# Refining a Minibinder Against a PRD Domain, One Replacement at a Time

The target is a PRD domain-containing protein from Erysipelotrichaceae, and the sequence shown may be only one domain of it. PRD domains are best known as regulatory modules in bacterial proteins that control sugar use.

Target sequence: MLKERISILENAGVISAEVAEFVNQVIDEDLVAFMDKESILEMFTTHLAMAAQRICTGQEVETLDESIWNEVVNSSGIHQAEKLYETLMEKSPCTFPEGEKRFLLMHLCNLYQ

The binder is a 78-residue minibinder.

Starting design: MSRIERIIKAFKKRLEENPEKVEYIFERALAYLGFKGASEEILKILDDLAFKNDVTGKFSVSEVREAFDRAYEIAKKQ

Computed backbone of the complex, before any changes:
């Protein structure tokens, strides 16, 4: 289950309680429509937790390869992914840089296949 | 060779050429394979290892290589 992974990461000390709360809120409020895509959601929510932890603690984030980003920008799901991204960021405890936004958008495009 | 096979092969090559970037390479390969529609069987093998690595904080080149090899064999059969 999605929240079980988040709980394991928090209990292991990998993510803070603040980050766990953020991701759990996203699961509860923003991902209900995609629960038939459990594998993709597990990949996404785990990545979101790890990214939020890195960013909120000031760690550097590598950006996505330009060639891969060009594919994401041209995908049919990009506009839906952008809308969802903005919704998720309303809950975020920290500001995500452009490089991580691109990577999250790739994950979110998966939901809209 | 299928698109998924070509992607896995390309990331395997990146790994062998840049083993110090194993975490970066693996995270990108998993996300990109998902984006390109890799089967659930392939994604699960890779994602299970990715989660293990997230919990431990360690990315082993040999474990990632083995996971790519297994994913490649599955892709060949599909």

Every structure here is modelled, and every effect described is a structure prediction model's judgment of the interface, not a laboratory measurement. Whether any of these designs really binds is unknown.

In the starting model, helix 2 of the binder supplies most of the contacts. Phe35 lies against the target's Glu71, Val72, Ser75, Met106 and Cys109. Beside it, Tyr32 covers Ile68, Glu71 and Met106 and hydrogen-bonds to Glu71, while Lys36 forms a salt bridge with that same glutamate. Ala31 sits against Phe103 and His107, and Leu30 meets Met43. Near the start of the helix, Tyr24 and Arg28 face the target loop around Glu62. Helix 3 adds a second strip of contacts: Leu43 and Asp47 touch Met43, Asp47 pairs with Arg5, Phe51 covers Arg5, Ile8 and Leu9, and Asp54 rests on Met50. The target surface is therefore mixed, with greasy patches bordered by charges of both signs.

Each design below is built on the parent sequence, meaning the best predicted design so far. A design that is predicted to be better becomes the new parent; otherwise the parent stays. Before reading each result, try to guess it from the chemistry.

## Tyr32→Phe/Glu40→Asp

Per the model, Tyr32→Phe/Glu40→Asp probably leaves recognition of the target intact, and the parent sequence stays. On helix 2, Phe32 still covers the target's Ile68, Glu71 and Met106 but gives up the hydrogen bond to Glu71. On helix 3, Glu40 hydrogen-bonds to the target's Ser39, whereas the shorter Asp40 only grazes it. The aromatic ring at position 32 probably matters more than its hydroxyl group.

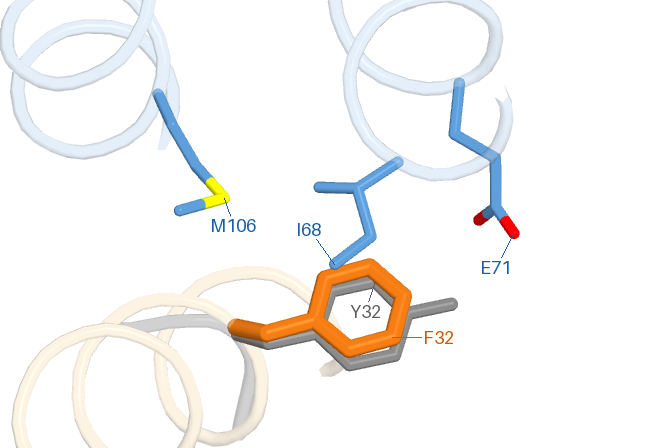
Tyr32→Phe, with the old side chain in gray, the new one in orange and the target's Ile68, Glu71 and Met106 in blue. Dashes in these pictures mark polar contacts in a single prediction; a bond that most other predictions lack is treated as absent in the text.

## Arg28→Glu

The interaction made by the Arg28→Glu design is predicted to gain strength over the parent sequence, so Glu28 is carried forward. On helix 2, Arg28 hydrogen-bonds to the backbone of the target's Glu62 and rests on Phe103. Glu28 keeps Phe103, adds Leu64 and Ile68, and hydrogen-bonds to the backbone of Asp65. Nearby, Tyr24 gains contact with Thr63 and hydrogen bonds to the backbone of Thr63 and Leu64, while binder Arg14 loses its salt bridge with Asp65. Placing an acid near target acids looks unpromising, but the wider contact and the new backbone hydrogen bond probably outweigh the charge.

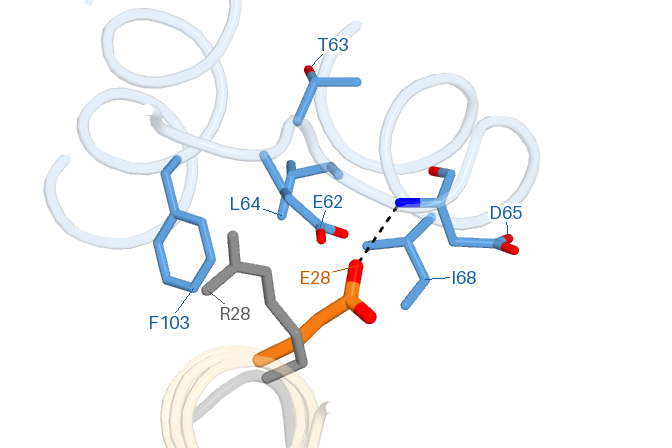
Arg28→Glu, with the target's Glu62, Thr63, Leu64, Asp65, Ile68 and Phe103.

## Glu28→Gln/Asp54→Ile

A note on Glu28→Gln/Asp54→Ile: the pair is predicted to leave affinity for the target as is, and the parent sequence stays. Gln28 keeps every contact of Glu28 and adds a hydrogen bond to Asp65 itself. On helix 3, Ile54 rests on the target's Met50 just as Asp54 does. Arg14 regains its salt bridge with Asp65 and Val55 settles on Ile8, but Tyr24 loses its hydrogen bond to the backbone of Leu64. Glutamine is uncharged yet similar in size to glutamate, so the negative charge at position 28 is probably not essential.

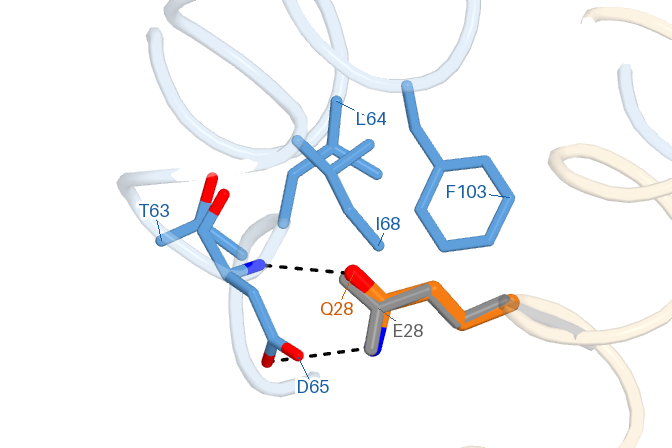
Glu28→Gln, with the target's Thr63, Leu64, Asp65, Ile68 and Phe103.

## Ala31→Tyr/Tyr32→Asp

With the parent sequence as the baseline, Ala31→Tyr/Tyr32→Asp is predicted to lower affinity for the target by a large margin, and it is set aside. These neighbors sit in the middle of helix 2. Tyr31 makes more contacts than Ala31, reaching the target's His47, Phe103, Met106 and His107. Asp32, however, only brushes Ile68, where Tyr32 covers Ile68, Glu71 and Met106. Tyr24 and Glu27 also lose contacts nearby. A small, charged side chain is a poor substitute for an aromatic ring on a greasy patch beside a target glutamate, which probably contributes to the drop, though the pair does not separate the two effects.

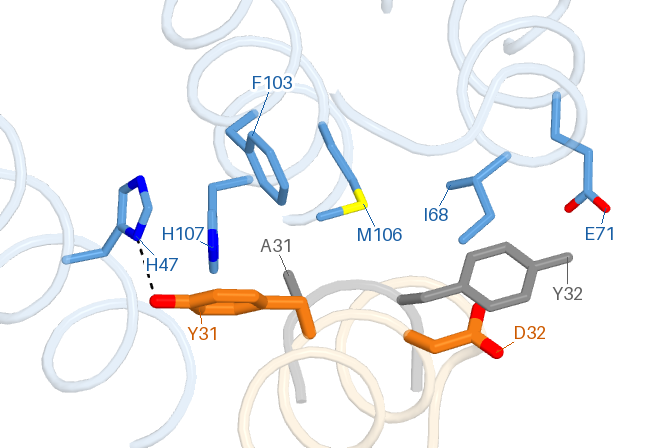
Ala31→Tyr and Tyr32→Asp, with the target's His47, Ile68, Glu71, Phe103, Met106 and His107.

## Asp54→Trp/Val55→Trp

Per the model, Asp54→Trp/Val55→Trp probably impairs recognition of the target, so the parent sequence stays. Both positions are on helix 3. Trp54 keeps the target's Met50 and adds Thr46; Trp55 rests on Ile8, where Val55 only skims Ile8, Leu9, Ala12 and Val14. Glu27 even gains a hydrogen bond to His47. These contacts do not explain the loss. Fitting two large side chains next to each other may carry a cost that a contact list does not show.

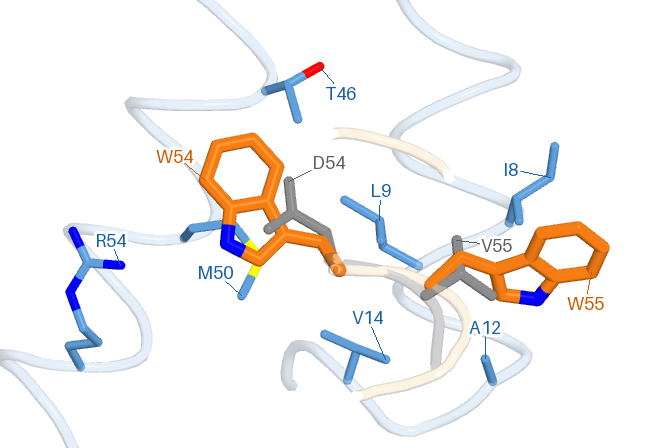
Asp54→Trp and Val55→Trp, with the target's Ile8, Leu9, Ala12, Val14, Thr46, Met50 and Arg54.

## Arg14→Lys

The interaction made by the Arg14→Lys design is predicted to keep the strength of the parent sequence, which remains in place. Arg14, on helix 1, is only marginally in touch with the target's Asp65 in the current parent, and Lys14 makes no lasting contact at all. Both side chains are positively charged, and so little contact is at stake that a neutral result is unsurprising.

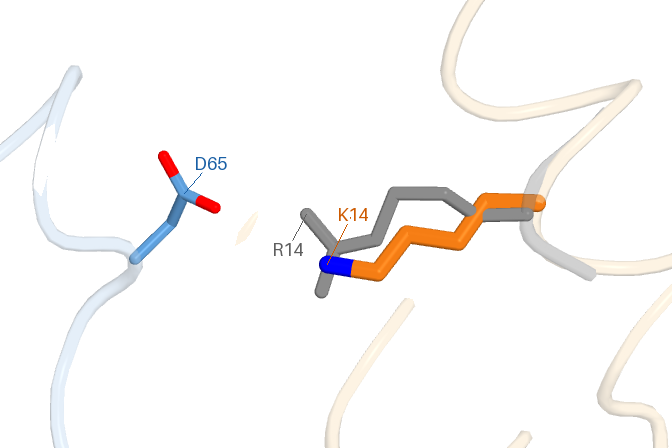
Arg14→Lys, with the target's Asp65.

## Asp54→Asn

A note on Asp54→Asn: it is predicted to leave affinity for the target as is, and the parent sequence stays. Asn54 rests on the target's Met50 exactly as Asp54 does. The replacement removes a charge while barely changing the size, which suggests that the charge does little against this uncharged methionine.

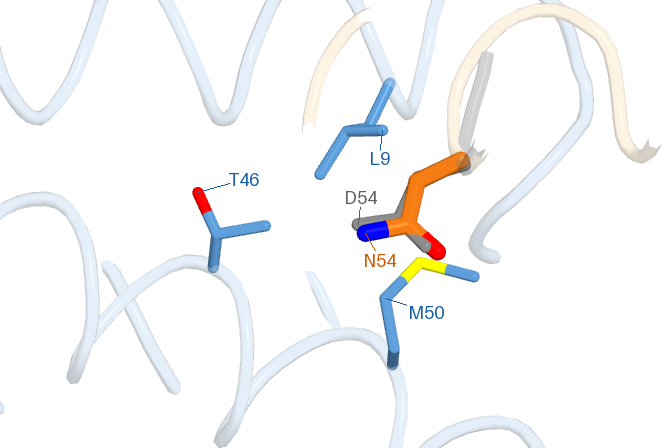
Asp54→Asn, with the target's Leu9, Thr46 and Met50.

## Phe26→Leu/Gly34→Ala

With the parent sequence as the baseline, Phe26→Leu/Gly34→Ala is predicted to raise affinity for the target, and both replacements are carried forward. Both lie on helix 2. Position 26 has no lasting contact with the target before or after. Gly34 makes a backbone hydrogen bond to the target's Asn110; Ala34 gives that up and lightly touches Ile40, Met43, Asn110 and Gln113. The backbones of Ala31 and Phe35 now hydrogen-bond to Asn110 instead, while Glu27 loses its salt bridge with Arg54 and Ala31 its contact with Phe103. Alanine generally favors helix more than glycine does, which may help, but the gain belongs to the pair.

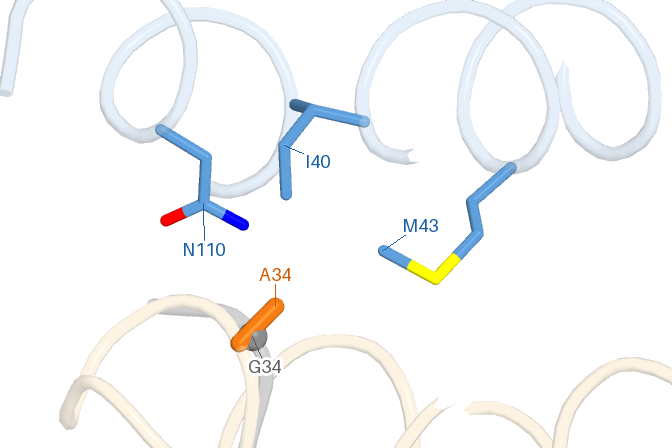
Gly34→Ala, with the target's Ile40, Met43 and Asn110.

## Phe11→Gln

Per the model, Phe11→Gln probably leaves recognition of the target intact, and the parent sequence stays. Phe11, on helix 1, just reaches the target's Ile68, and Gln11 does not touch the target steadily. Phe51 also loses its contact with Thr46. Phe11 sits at the fringe of the interface, so swapping its greasy ring for a polar side chain probably costs little.

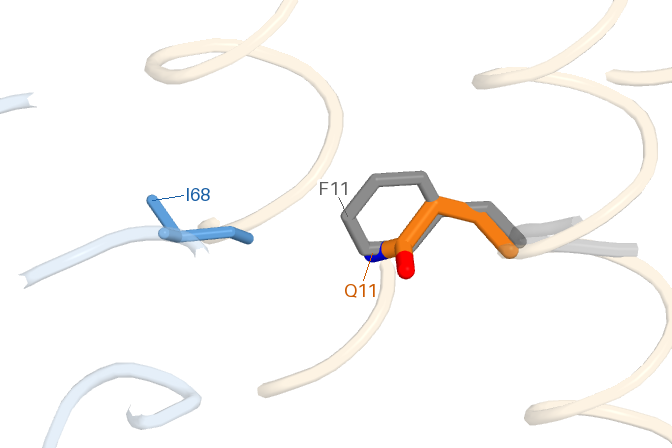
Phe11→Gln, with the target's Ile68.

## Glu66→Asp

The interaction made by the Glu66→Asp design is predicted to keep the strength of the parent sequence, which stays. Position 66, on helix 4, has no lasting contact with the target in either form. The replacement also keeps the negative charge and shortens the side chain only slightly, so there is little reason to expect a change.

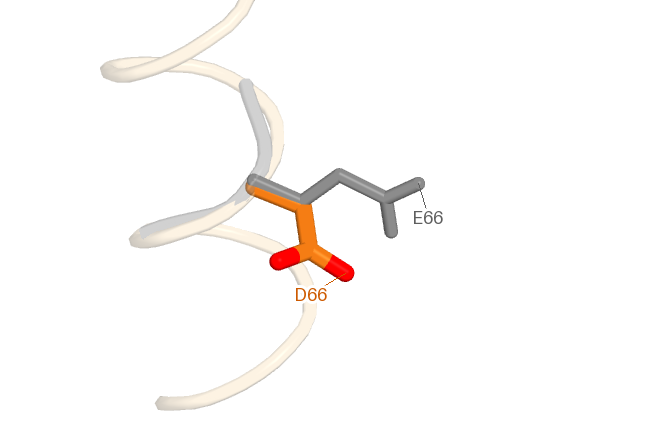
Glu66→Asp, with no target residue close enough to be drawn.

## Glu23→Lys/Ala34→Ile

A note on Glu23→Lys/Ala34→Ile: the pair is predicted to leave affinity for the target as is, and the parent sequence stays. Near the start of helix 2, Glu23 forms a salt bridge with the target's Arg54; Lys23 instead puts a like charge beside it. Farther along, Ile34 rests firmly on Ile40, Met43 and Asn110, which Ala34 only touches lightly. Glu27 picks up a salt bridge with Arg54 and contact with Phe103, and Phe11 settles on Ile68, while Phe35 loses Cys109. Glu27 may compensate for the charge lost at position 23.

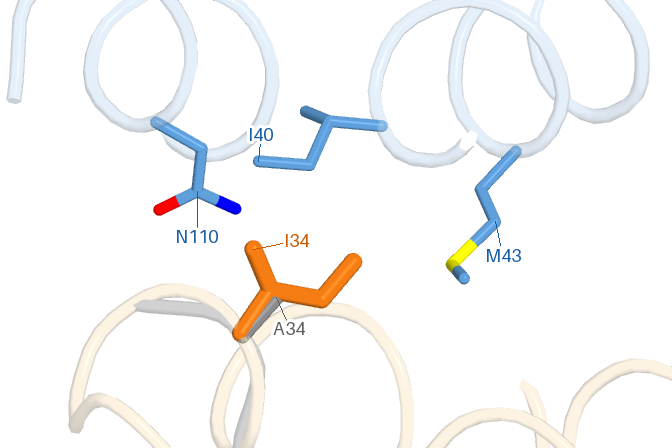
Ala34→Ile, with the target's Ile40, Met43 and Asn110.

## Glu40→Asn/Phe51→Gly

With the parent sequence as the baseline, Glu40→Asn/Phe51→Gly is predicted to lower affinity for the target, so it is not kept. Both positions are on helix 3. Asn40 loses the hydrogen bond to the target's Ser39 and merely skims it. Phe51 covers Arg5, Ile8, Leu9 and Thr46; Gly51, with no side chain, scarcely meets Arg5. New contacts from Phe11 and Glu27 do not make up the difference. Losing a large greasy surface is the likelier cause, though the pair leaves this unproven.

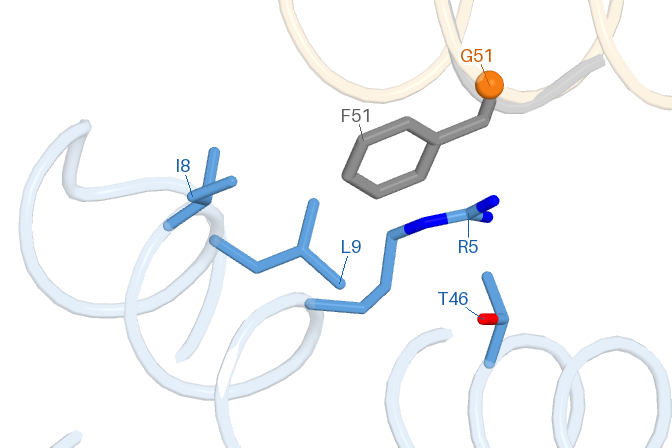
Phe51→Gly, with the target's Arg5, Ile8, Leu9 and Thr46.

## Tyr24→Pro/Leu33→Ala

Per the model, Tyr24→Pro/Leu33→Ala probably leaves recognition of the target intact, and the parent sequence stays. On helix 2, Tyr24 touches the target's Glu62, Thr63 and Phe103 and hydrogen-bonds to the backbone of Thr63 and Leu64. Pro24 keeps only Glu62. Leu33 has no lasting contact with the target, and neither does Ala33. Phe11 gains contact with Ile68, but the contacts do not clearly explain why so much can be lost at position 24 without a predicted penalty.

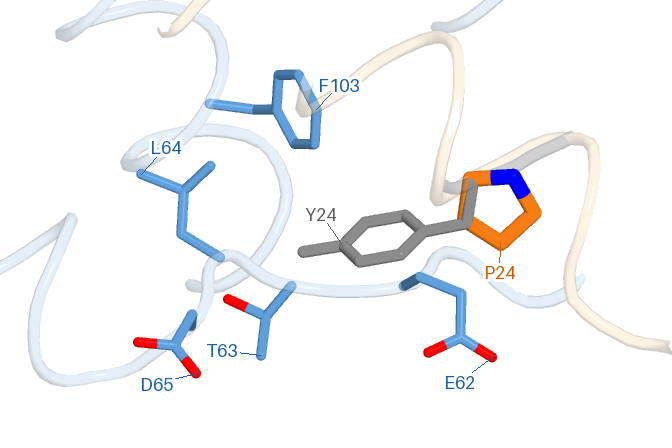
Tyr24→Pro, with the target's Glu62, Thr63, Leu64, Asp65 and Phe103.

## Leu30→Met

The interaction made by the Leu30→Met design is predicted to keep the strength of the parent sequence, which stays. On helix 2, Met30 rests on the target's Met43 as Leu30 does. Glu27 gains a hydrogen bond to His47, and the backbone of Ala34 gains one to Gln113. Leucine and methionine are both greasy and similar in size, so they probably serve equally well here.

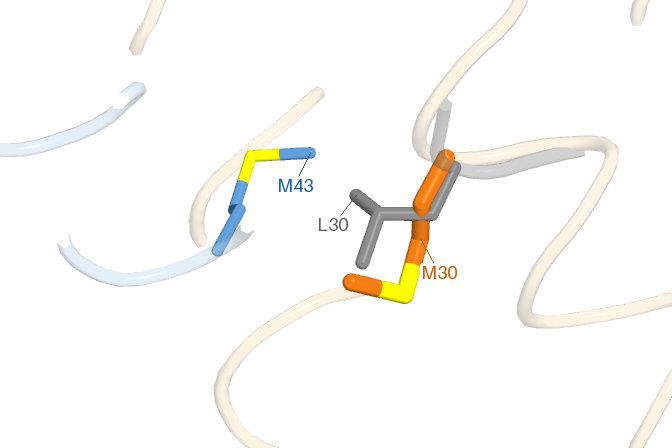
Leu30→Met, with the target's Met43.

## Phe11→Lys/Glu40→Phe

A note on Phe11→Lys/Glu40→Phe: the pair is predicted to leave affinity for the target as is, and the parent sequence stays. On helix 1, Lys11 grazes the target's Ile68 much as Phe11 does. On helix 3, Phe40 trades the hydrogen bond to Ser39 for direct packing against it. Ser39 is small and can sit beside either kind of side chain, which may be why the exchange appears neutral.

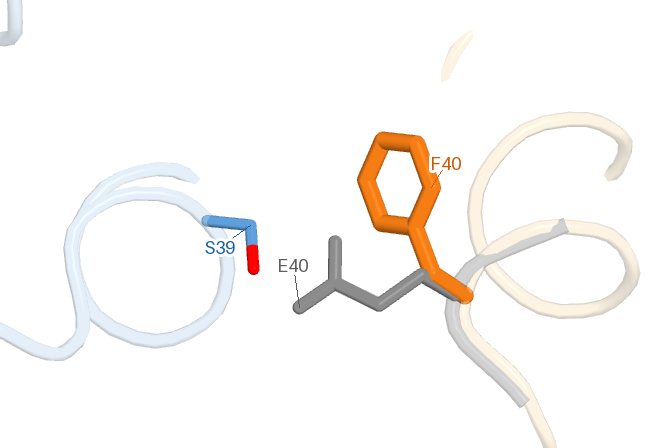
Glu40→Phe, with the target's Ser39.

## Tyr24→Glu/Leu30→Ile

With the parent sequence as the baseline, Tyr24→Glu/Leu30→Ile is predicted to keep affinity for the target unchanged, and the parent sequence stays. Glu24 still touches the target's Glu62 but brings a like charge close to it, and the contacts with Thr63, Leu64 and Phe103 disappear. Ile30 keeps Met43, which Leu43 of the binder now touches too. One greasy side chain replaces another at position 30, so little change is expected there; the tolerance at position 24 is harder to explain.

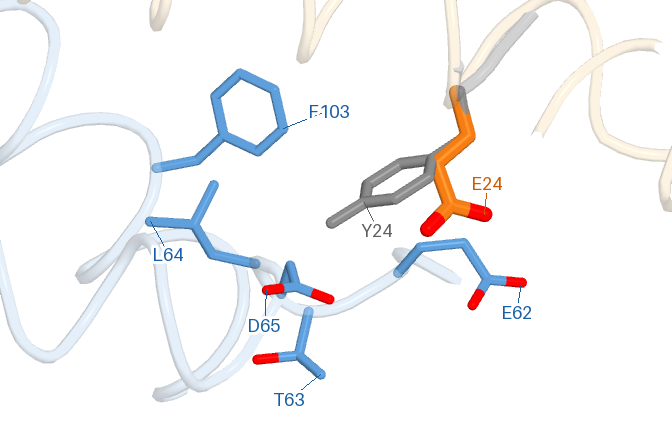
Tyr24→Glu, with the target's Glu62, Thr63, Leu64, Asp65 and Phe103.

## Asp54→Phe

Per the model, Asp54→Phe probably leaves recognition of the target intact, and the parent sequence stays. On helix 3, Phe54 keeps the target's Met50 and adds Thr46. Phe11 gains Ile68, and Glu27 gains a hydrogen bond to His47 and a salt bridge with Arg54, while Phe51 gives up Thr46. The larger greasy surface brings no predicted benefit, perhaps because part of it only takes over a contact that Phe51 already makes.

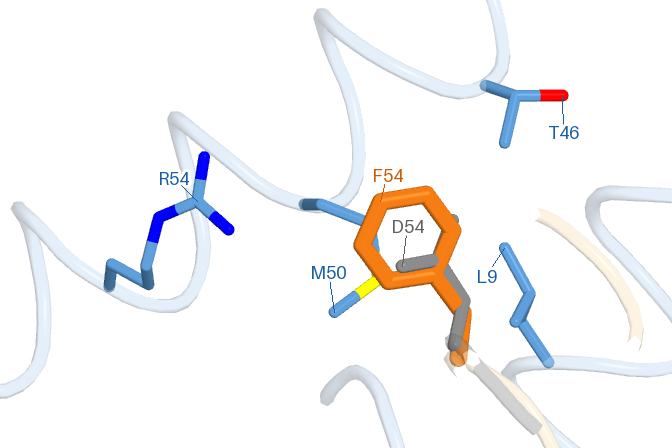
Asp54→Phe, with the target's Leu9, Thr46, Met50 and Arg54.

## Glu23→Ala/Glu28→Gln

The interaction made by the Glu23→Ala/Glu28→Gln design is predicted to keep the strength of the parent sequence, which stays. Ala23 cannot form the salt bridge that Glu23 makes with the target's Arg54. Gln28 keeps the contacts of Glu28 and adds packing and a hydrogen bond to Asp65. Arg14 and Tyr24 also bond to Asp65, though Tyr24 loses the backbone of Leu64. The gains around Asp65 may offset the lost salt bridge.

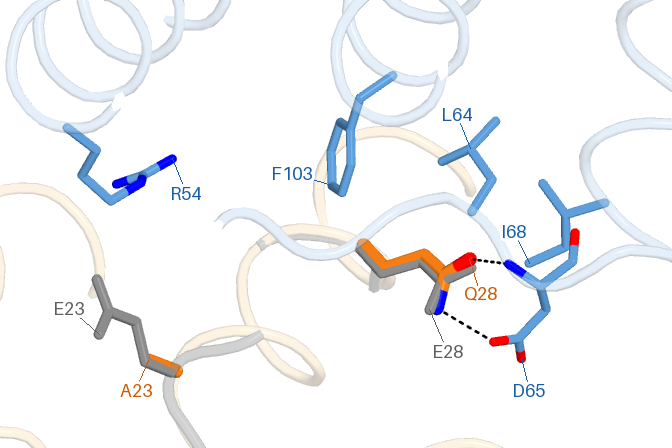
Glu23→Ala and Glu28→Gln, with the target's Arg54, Leu64, Asp65, Ile68 and Phe103.

## The final design

The best predicted design carries Arg28→Glu, Phe26→Leu and Gly34→Ala, and its predicted affinity is far better than that of the starting design. The modelled interface is confident, which still does not show that it binds.

Final design: MSRIERIIKAFKKRLEENPEKVEYILEEALAYLAFKGASEEILKILDDLAFKNDVTGKFSVSEVREAFDRAYEIAKKQ

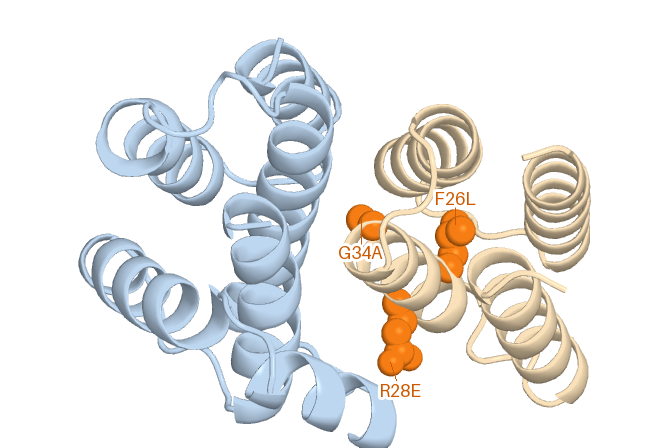
The whole final complex, with the target in pale blue, the binder in pale orange and the side chains that differ from the start as orange spheres.

## What this target wants from a binder

The predictions favor a binder whose helix 2 lays an aromatic face on the target. Position 32 appears to need a ring over Ile68, Glu71 and Met106: phenylalanine is tolerated in place of tyrosine, while aspartate appears only in the pair with the steepest predicted loss. That pair also puts tyrosine at position 31, so keeping a small residue there is cautious advice, not a proven rule. Phe35 has the broadest contacts in the helix but is never varied, so its importance is inferred from the model alone. The same holds for Lys36, which pairs with Glu71, and for Asp47, which pairs with Arg5.

At position 28, the predictions favor glutamate over arginine. Glutamine seems to do as well, although it is tried only alongside other replacements. What the two share is the hydrogen bond to the backbone of Asp65 and the packing on Leu64, Ile68 and Phe103. Matching charges on paper is therefore a weaker guide here than fit. Leucine at position 26 and alanine at position 34 are favored together, with their separate shares unknown; isoleucine at 34 is also tolerated, in a pair.

On helix 3, a large greasy residue at position 51 is the sensible choice over Arg5, Ile8 and Leu9, since removing it features in a predicted loss, again within a pair. Position 54 accepts aspartate, asparagine, phenylalanine and, in a pair, isoleucine, all touching Met50. Adjacent tryptophans at 54 and 55 are best avoided, although which one does the harm is unresolved.

Elsewhere the predictions are forgiving. Position 30 works with leucine, methionine or isoleucine against Met43. Positions 11, 14, 23, 24 and 40 tolerate every replacement tried without a clear loss, except that asparagine at 40 appears in the losing pair with Gly51. Contacts at these edges may look attractive in a model, yet they seem to matter less than an aromatic residue at 32, a well-fitted one at 28 and a greasy one at 51.